Engineer: The binder covers a surface made mostly of loops on bacterial small ribosomal subunit protein uS8.

The target sequence is MSHSDPIADLFTRLRNAAAVGHASLSVPHSKQKEILAKTLVREDVLVEAKVEGKGVEKVLLLKLPAKGTAYLHYKRISKPGQRIYIQVDRIKRIQNGLGLALISTSKGIMTDQEARKAKMGGELLVEIW

The starting design, a 63-residue minibinder, is GEILKSLKKNYELAKSFAGGDPVATAAILIRYANRKYEDPDDEDEKIFALAFFKSLLIEDLNQ

The two are predicted to dock like this:
């Protein structure tokens, strides 16, 4: 286990892989990482997310889009030592809509656009652009 | 109006993110349009936005 904030570790690894132009990366599996990764695939931040391996050696294999189109910035907002919650009326567009944010709501992890449509606030996890 | 101003801003941001590469610029804008106009009721708006982005891209290529 990387440290006390495995989600921040995931975003850091994604940002680093995108910055150097790697086509993929592998991280230790968890259900929460899988949910986040599948959300990122649905939003075309990632090309693919696959679970591979068995038991404690399960990994989450993530494929990134071509370097020119990959998101290069992952800004971690809410952290274990400083949780950041946002009401729906304060959810802003990221980079005029070219980026997105992930928000943990009572109905699950969703994007800023989805949260506005559902009229739900929540914990602002990350901004991506 | 306000819609064209916002679309032009998004074109310039996508171009900046792509480092000026026209193929990457187009890919970013298509991704944006697919996400922005996912509702079937927004199909006409999606077509308009994509046509506007295409016109701006063609202008850049023809300069």
């Amino acid at each position: 286990m990387s440290h006390s904030d495995p989600i921040a570790d995931l975003f850091t690894r994604l940002r680093n892989a995108a910055a150097v132009g790697h086509a993929s990366l592998s991280v230790p599996h968890s259900k929460q990482k899988e949910i986040l990764a599948k959300t990122l695939v649905r939003e075309d931040v990632l090309v693919e997310a696959k679970v591979e391996g068995k038991g404690v050696e399960k990994v989450l294999l993530l494929k990134l889009p071509a370097k020119g189109t990959a998101y290069l910035h992952y800004k971690r907002i809410s952290k274990p030592g400083q949780r950041i919650y946002i009401q729906v009326d304060r959810i802003k567009r990221i980079q005029n809509g070219l980026g997105l944010a992930l928000i943990s709501t009572s109905k699950g992890i969703m994007t800023d656009q989805e949260a506005r449509k559902a009229k739900m606030g929540g914990e602002l996890l990350v901004e991506i652009w | 109006g306000e819609i064209l101003k916002s679309l032009k801003k998004n074109y310039e941001l996508a171009k900046s993110f792509a480092g000026g590469d026209p193929v990457a610029t187009a890919a970013i804008l298509i991704r944006y349009a697919n996400r922005k106009y996912e509702d079937p009721d927004d199909e006409d708006e999606k077509i308009f936005a994509l046509a506007f982005f295409k016109s701006l891209l063609i202008e850049d290529l023809n300069q």

How do they meet?

Analyst: Binder helix 1 lies against target Gln95, Asn96, Leu98 and Trp129. Helix 2 also reaches Leu98 and extends across target Thr69 and Tyr71. All structures and outcomes here are computed, and none is confirmed by experiment.

Engineer: What does R35E do?

Analyst: Binder Arg35, in helix 2, hydrogen-bonds to target Tyr71 and the backbone of Gly97 and Leu98, while its own backbone bonds to Gln113. The mutant is predicted to bind far worse, and has no reliable placement. Glutamate is shorter and cannot donate those side-chain bonds, which probably explains the loss.

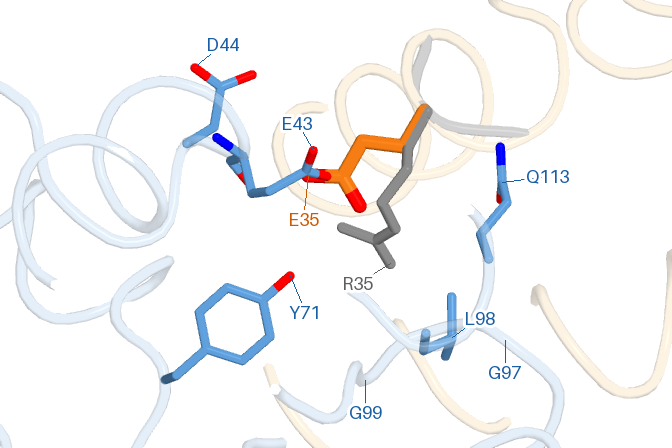
R35E overlaid on the earlier pose near target Tyr71, Gly97 and Leu98, with the old side chain gray, the new one orange and target residues blue. The close-ups each come from a single predicted structure, whose polar contacts are dashed; the discussion ignores those that don't recur across predictions.

Engineer: And T25I, in the same helix?

Analyst: Binder Thr25 has no consistent target contact. The mutation is expected to enhance affinity and is kept. Isoleucine has none either, but binder Ser6 gains hydrogen bonding to target Asn96, and Arg35 trades the backbone of target Leu98 for that of Glu43. The effect may be indirect, through a steadier helix.

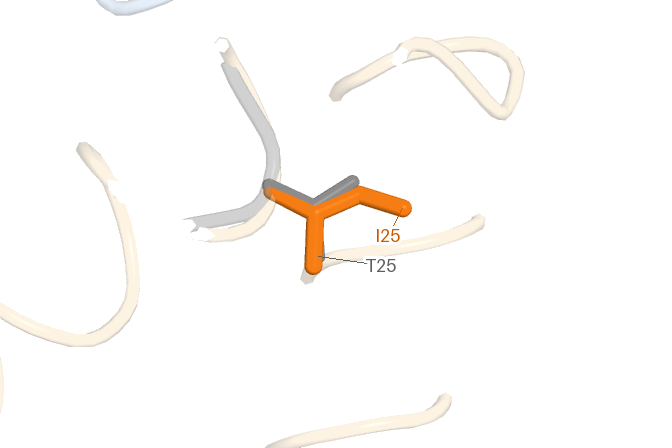
T25I, with no target residue close enough to draw.

Engineer: What about F17L?

Analyst: Binder Phe17, in helix 1, rests against target Gln95 and Leu98. This mutant is predicted to bind better and becomes the best design so far. Leucine keeps those partners, while binder Leu13 gains Gln95, and Ile28 and Arg35 gain Leu98. Binder Ser6 and Lys9 release target Asn96. A smaller nonpolar side chain may let the helices settle around the loop.

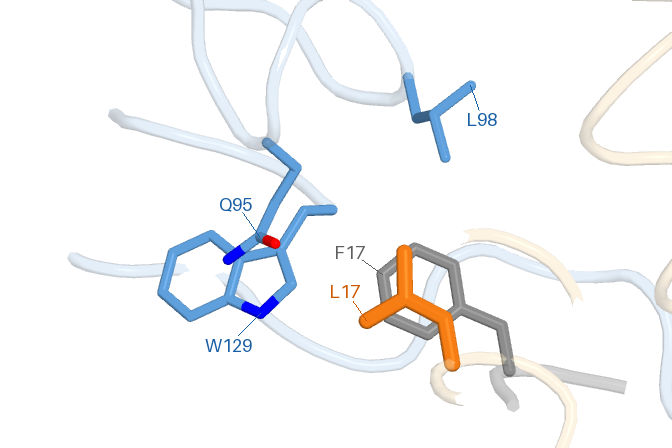
F17L beside target Gln95, Leu98 and Trp129.

Engineer: Suppose L17H and R35A come together?

Analyst: Binder Leu17 touches target Gln95 and Leu98, and Arg35 bonds to Tyr71, Gly97, Leu98 and Gln113. By the model, this mutant is far less likely to bind. Its position is uncertain. Alanine's missing hydrogen bonds or histidine's polarity could be responsible.

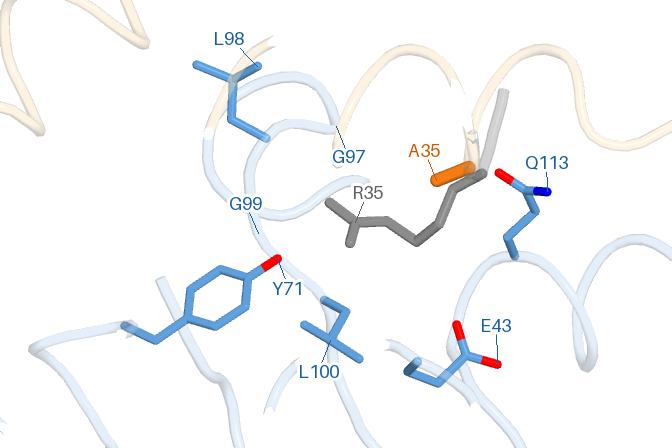
R35A overlaid on the earlier pose near target Tyr71, Gly97 and Leu98.

Engineer: How does L57I fare?

Analyst: Binder Leu57 sits in helix 3, off the interface. The swap is predicted to be neutral and is not kept. Isoleucine is chemically similar and also stays clear of the target.

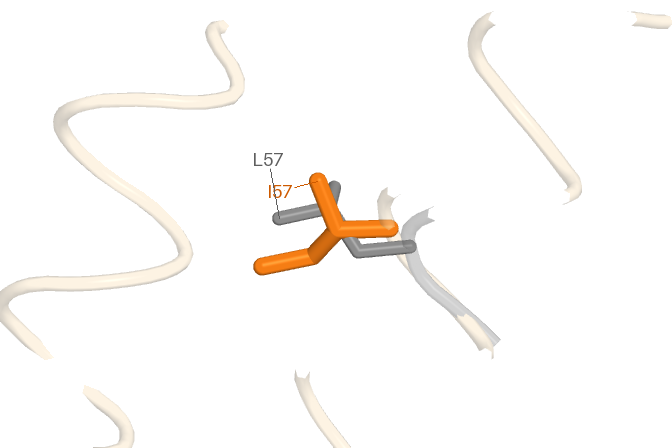
L57I, with no target residue nearby.

Engineer: And E43I on the binder?

Analyst: The binder's Glu43, also in helix 3, has no lasting target contact. Expected affinity is about the same, so glutamate stays. Isoleucine finds no partner, and binder Arg31 loses its hydrogen bond to target Tyr71, apparently at little cost.

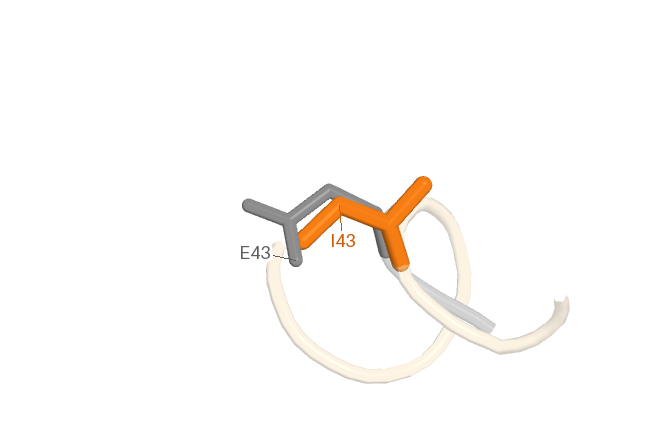
Binder E43I, with no target residue in range.

Engineer: What happens with N10Q?

Analyst: Binder Asn10, in helix 1, hydrogen-bonds to target Asn96 and lies against Leu98. The mutation is expected to reduce affinity sharply, and no dependable complex emerges. Glutamine carries the same amide one carbon farther out, suggesting that this site needs a precise reach.

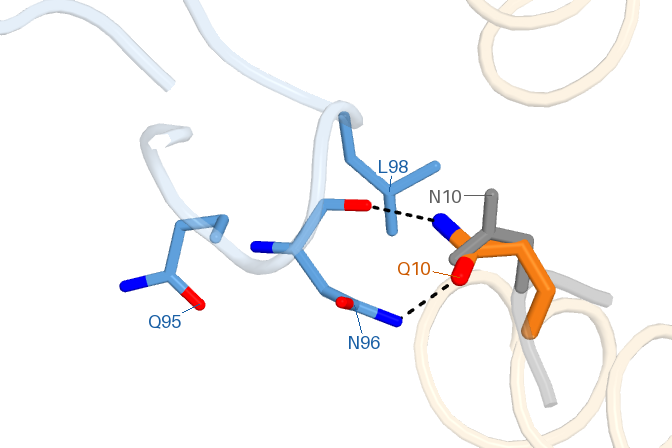
N10Q beside target Gln95, Asn96 and Leu98.

Engineer: What about L17T with L29I?

Analyst: Binder Leu17 contacts target Gln95 and Leu98, while Leu29, in helix 2, grazes Leu98. The pair is predicted to be strongly deleterious. Thr17 only brushes target His73 and Trp129, and Ile29 has no regular contact. Binder Arg31 also leaves target Asp44, though Lys9 regains Asn96. Less nonpolar cover on Leu98 is a plausible cause, but neither mutation can be singled out.

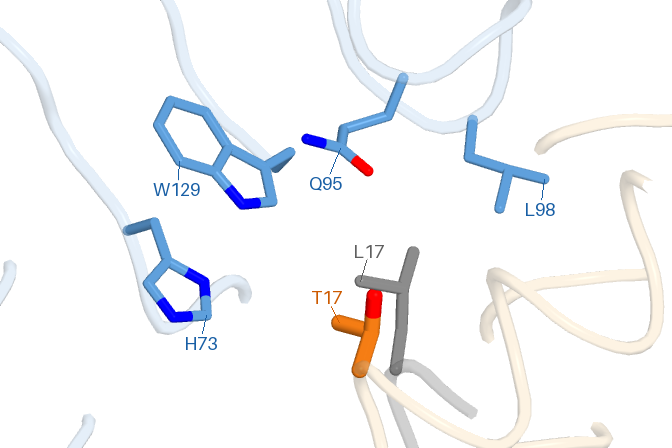
L17T with target His73, Gln95, Leu98 and Trp129.

Engineer: And L13Y?

Analyst: Binder Leu13, in helix 1, nestles against target Gln95 and Leu98. With tyrosine, the design is predicted to bind much worse. It cannot be placed with confidence, perhaps because the larger ring and its hydroxyl do not fit against the loop.

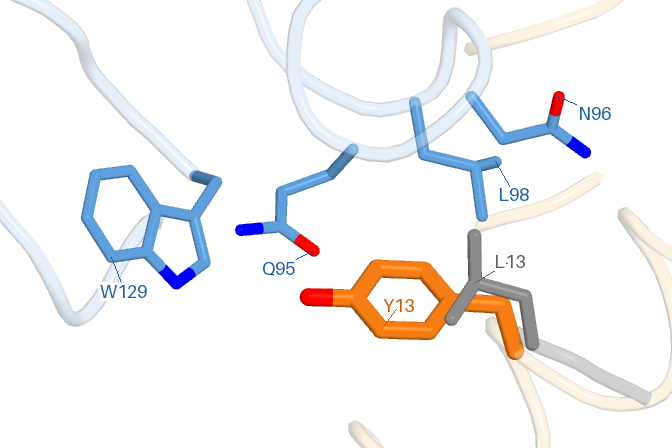
L13Y with target Gln95, Asn96, Leu98 and Trp129.

Engineer: What does A33V do?

Analyst: Binder Ala33 is in helix 2 but does not engage the target. The mutant is about as likely to bind, by the model, and is set aside. Valine makes no contact either, and its bulk seems tolerated.

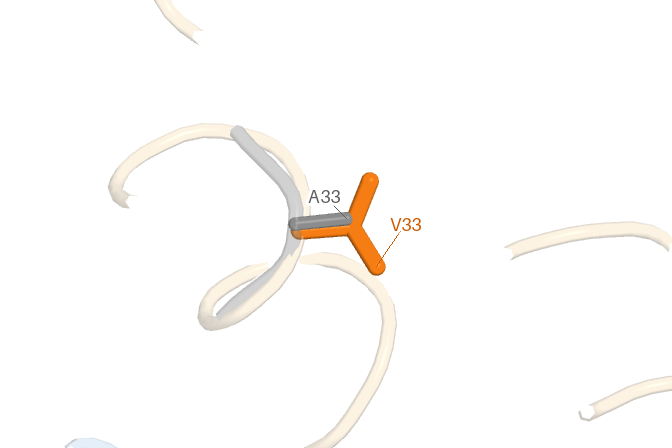
A33V, with no target residue close by.

Engineer: How about L13P plus R31V?

Analyst: Binder Leu13 touches target Gln95 and Leu98. Arg31, in helix 2, lies along target Asp44 and Tyr71, bonding to Tyr71 and the Thr69 backbone. Together the mutations are expected to reduce affinity greatly, and the binding arrangement is unresolved. Proline may disrupt helix 1, and valine lacks arginine's reach and donors, so either could contribute.

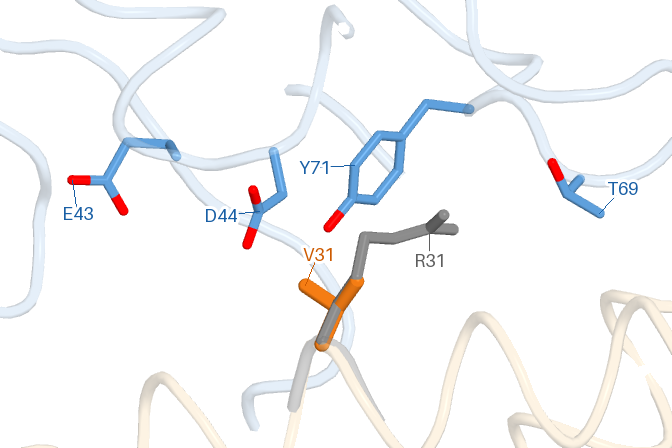
R31V overlaid on the earlier pose near target Asp44, Thr69 and Tyr71.

Engineer: And A27P?

Analyst: Binder Ala27, in helix 2, sits against target Thr69. This mutant is predicted to bind far worse. Proline still touches Thr69 and binder Lys9 regains target Asn96, but Leu17 loses Gln95 and Ile28 loses Leu98. Lacking a backbone amide hydrogen, proline may distort the helix and shift that packing.

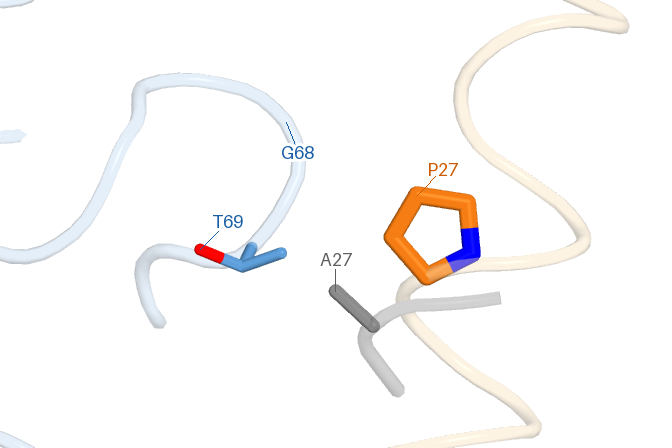
A27P beside target Gly68 and Thr69.

Engineer: What about S6E with D42L?

Analyst: In the best design so far, neither binder Ser6, in helix 1, nor Asp42, in a loop, holds a target contact. The pair is predicted to be beneficial, and both carry forward. Glu6 forms a salt bridge with target Arg93, while Leu42 stays off the interface. The charge pairing could explain the gain, but neither mutation appears alone.

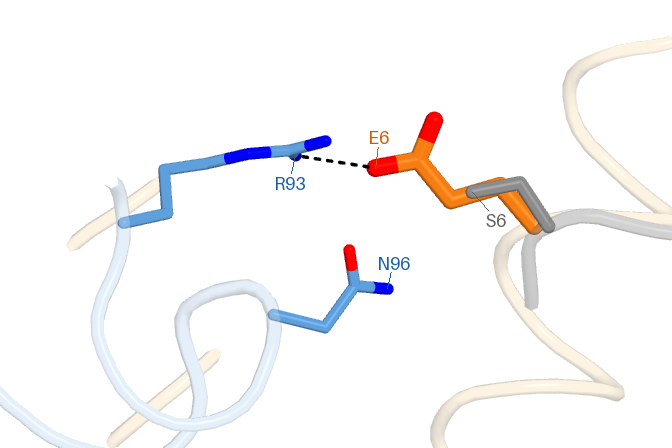
S6E beside target Arg93 and Asn96.

Engineer: How does E38S fare on that design?

Analyst: Binder Glu38, in a loop, hydrogen-bonds to target Gln113 and forms a salt bridge with Lys117, but lies near negatively charged Glu114. Predicted affinity is essentially unchanged, so glutamate stays. Serine only skims Gln113 and Lys117; the lost attraction and relieved repulsion may cancel.

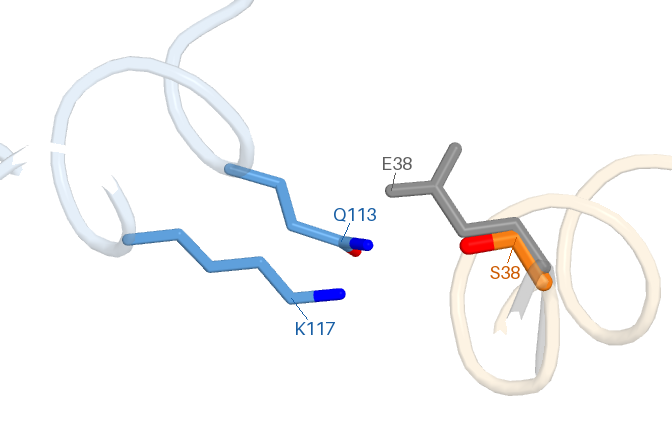
E38S beside target Gln113 and Lys117.

Engineer: And L7Y?

Analyst: Binder Leu7, in helix 1, has no regular target partner. The mutation is predicted to be neutral and is dropped. Tyrosine gains no partner, which probably explains why.

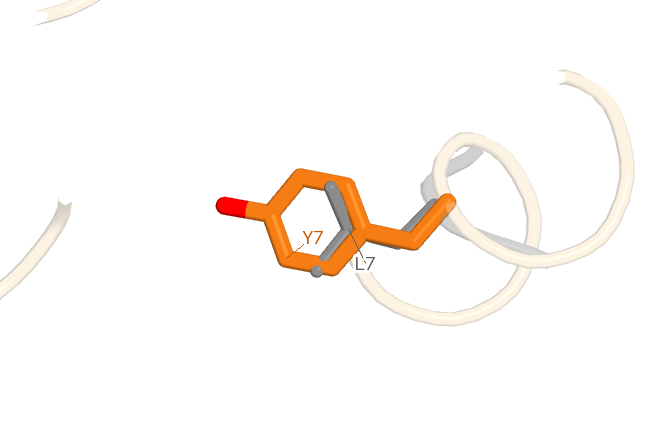
L7Y, with no target residue in range.

Engineer: What happens with A14F and R35F?

Analyst: Binder Ala14, in helix 1, lightly touches target Leu98. Arg35 now bonds to the target backbone at Gly97, Leu98 and Gly99, plus Tyr71 and Gln113. The model makes this mutant much less likely to bind and gives it no trustworthy placement. Phe35 cannot supply arginine's side-chain bonds, and Phe14 may crowd the loop, though their shares are unknown.

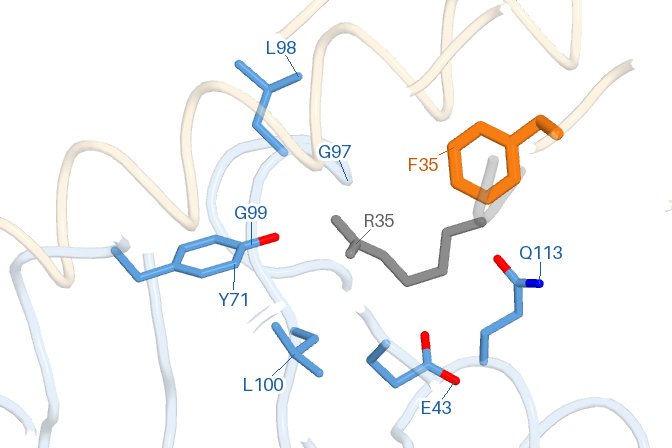
R35F overlaid on the earlier pose near target Tyr71, Gly97, Leu98 and Gly99.

Engineer: What does E43I do now that Glu6 and Leu42 are present?

Analyst: Binder Glu43 still lacks a target contact. Again the mutant is predicted to bind about equally well, and it is not kept. Isoleucine remains off the interface too.

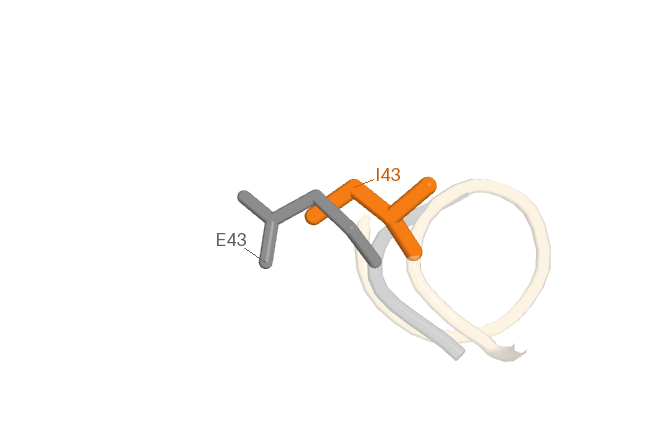
Binder E43I, with no target residue near enough to show.

Engineer: And I30T?

Analyst: Binder Ile30, in helix 2, makes no persistent target contact. The mutation is expected to leave affinity about level, so isoleucine stays. Threonine makes none either, so the interface probably feels little difference.

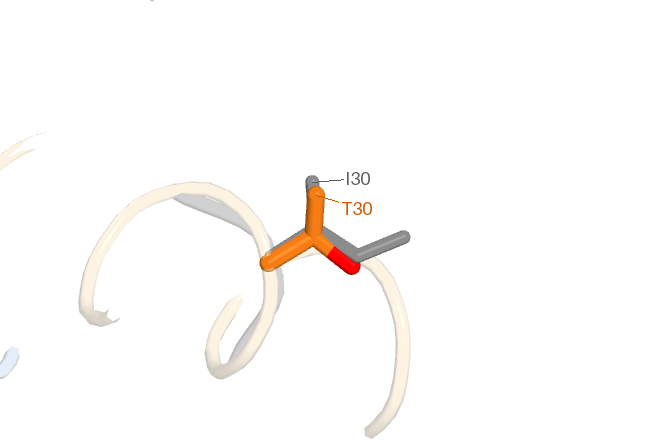
I30T, with no target residue nearby.

Engineer: Which design is best overall?

Analyst: The one carrying S6E, F17L, T25I and D42L. It is predicted to bind far better than the start, with a confidently modelled interface.

Its sequence is GEILKELKKNYELAKSLAGGDPVAIAAILIRYANRKYEDPDLEDEKIFALAFFKSLLIEDLNQ

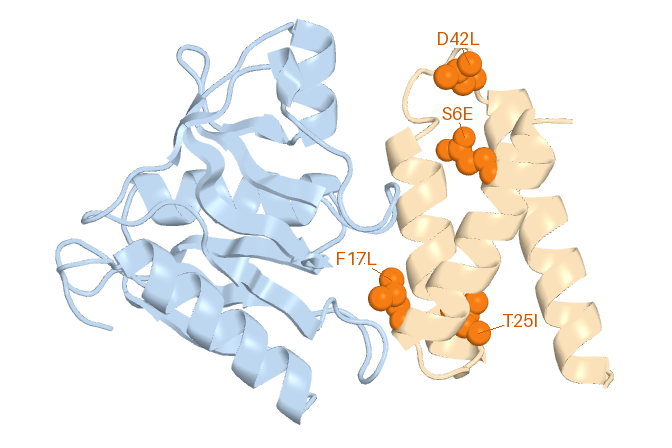
The final complex, with the target pale blue, the binder pale orange and side chains that differ from the start as orange spheres.

Engineer: What does this target want from a binder?

Analyst: The predictions favor nonpolar cover around target Leu98, supplied by binder Leu13, Leu17, Ile28 and Tyr32, with leucine preferred to the aromatics tried at 13 and 17. They also favor well-placed hydrogen bonds: a short amide at binder position 10 for target Asn96, and arginine at 35 for Tyr71 and the backbone from Gly97 to Gly99. Binder Arg31 against target Thr69 and Tyr71, and an acid at 6 facing target Arg93, fit the surface too, though their evidence comes from paired mutations. Isoleucine at 25 is favored without direct contact, while most other changes off the interface are neutral.

By the same predictions, a design should avoid replacing Arg35, lengthening Asn10, thinning the nonpolar cover on target Leu98, or putting proline in the contacting helices.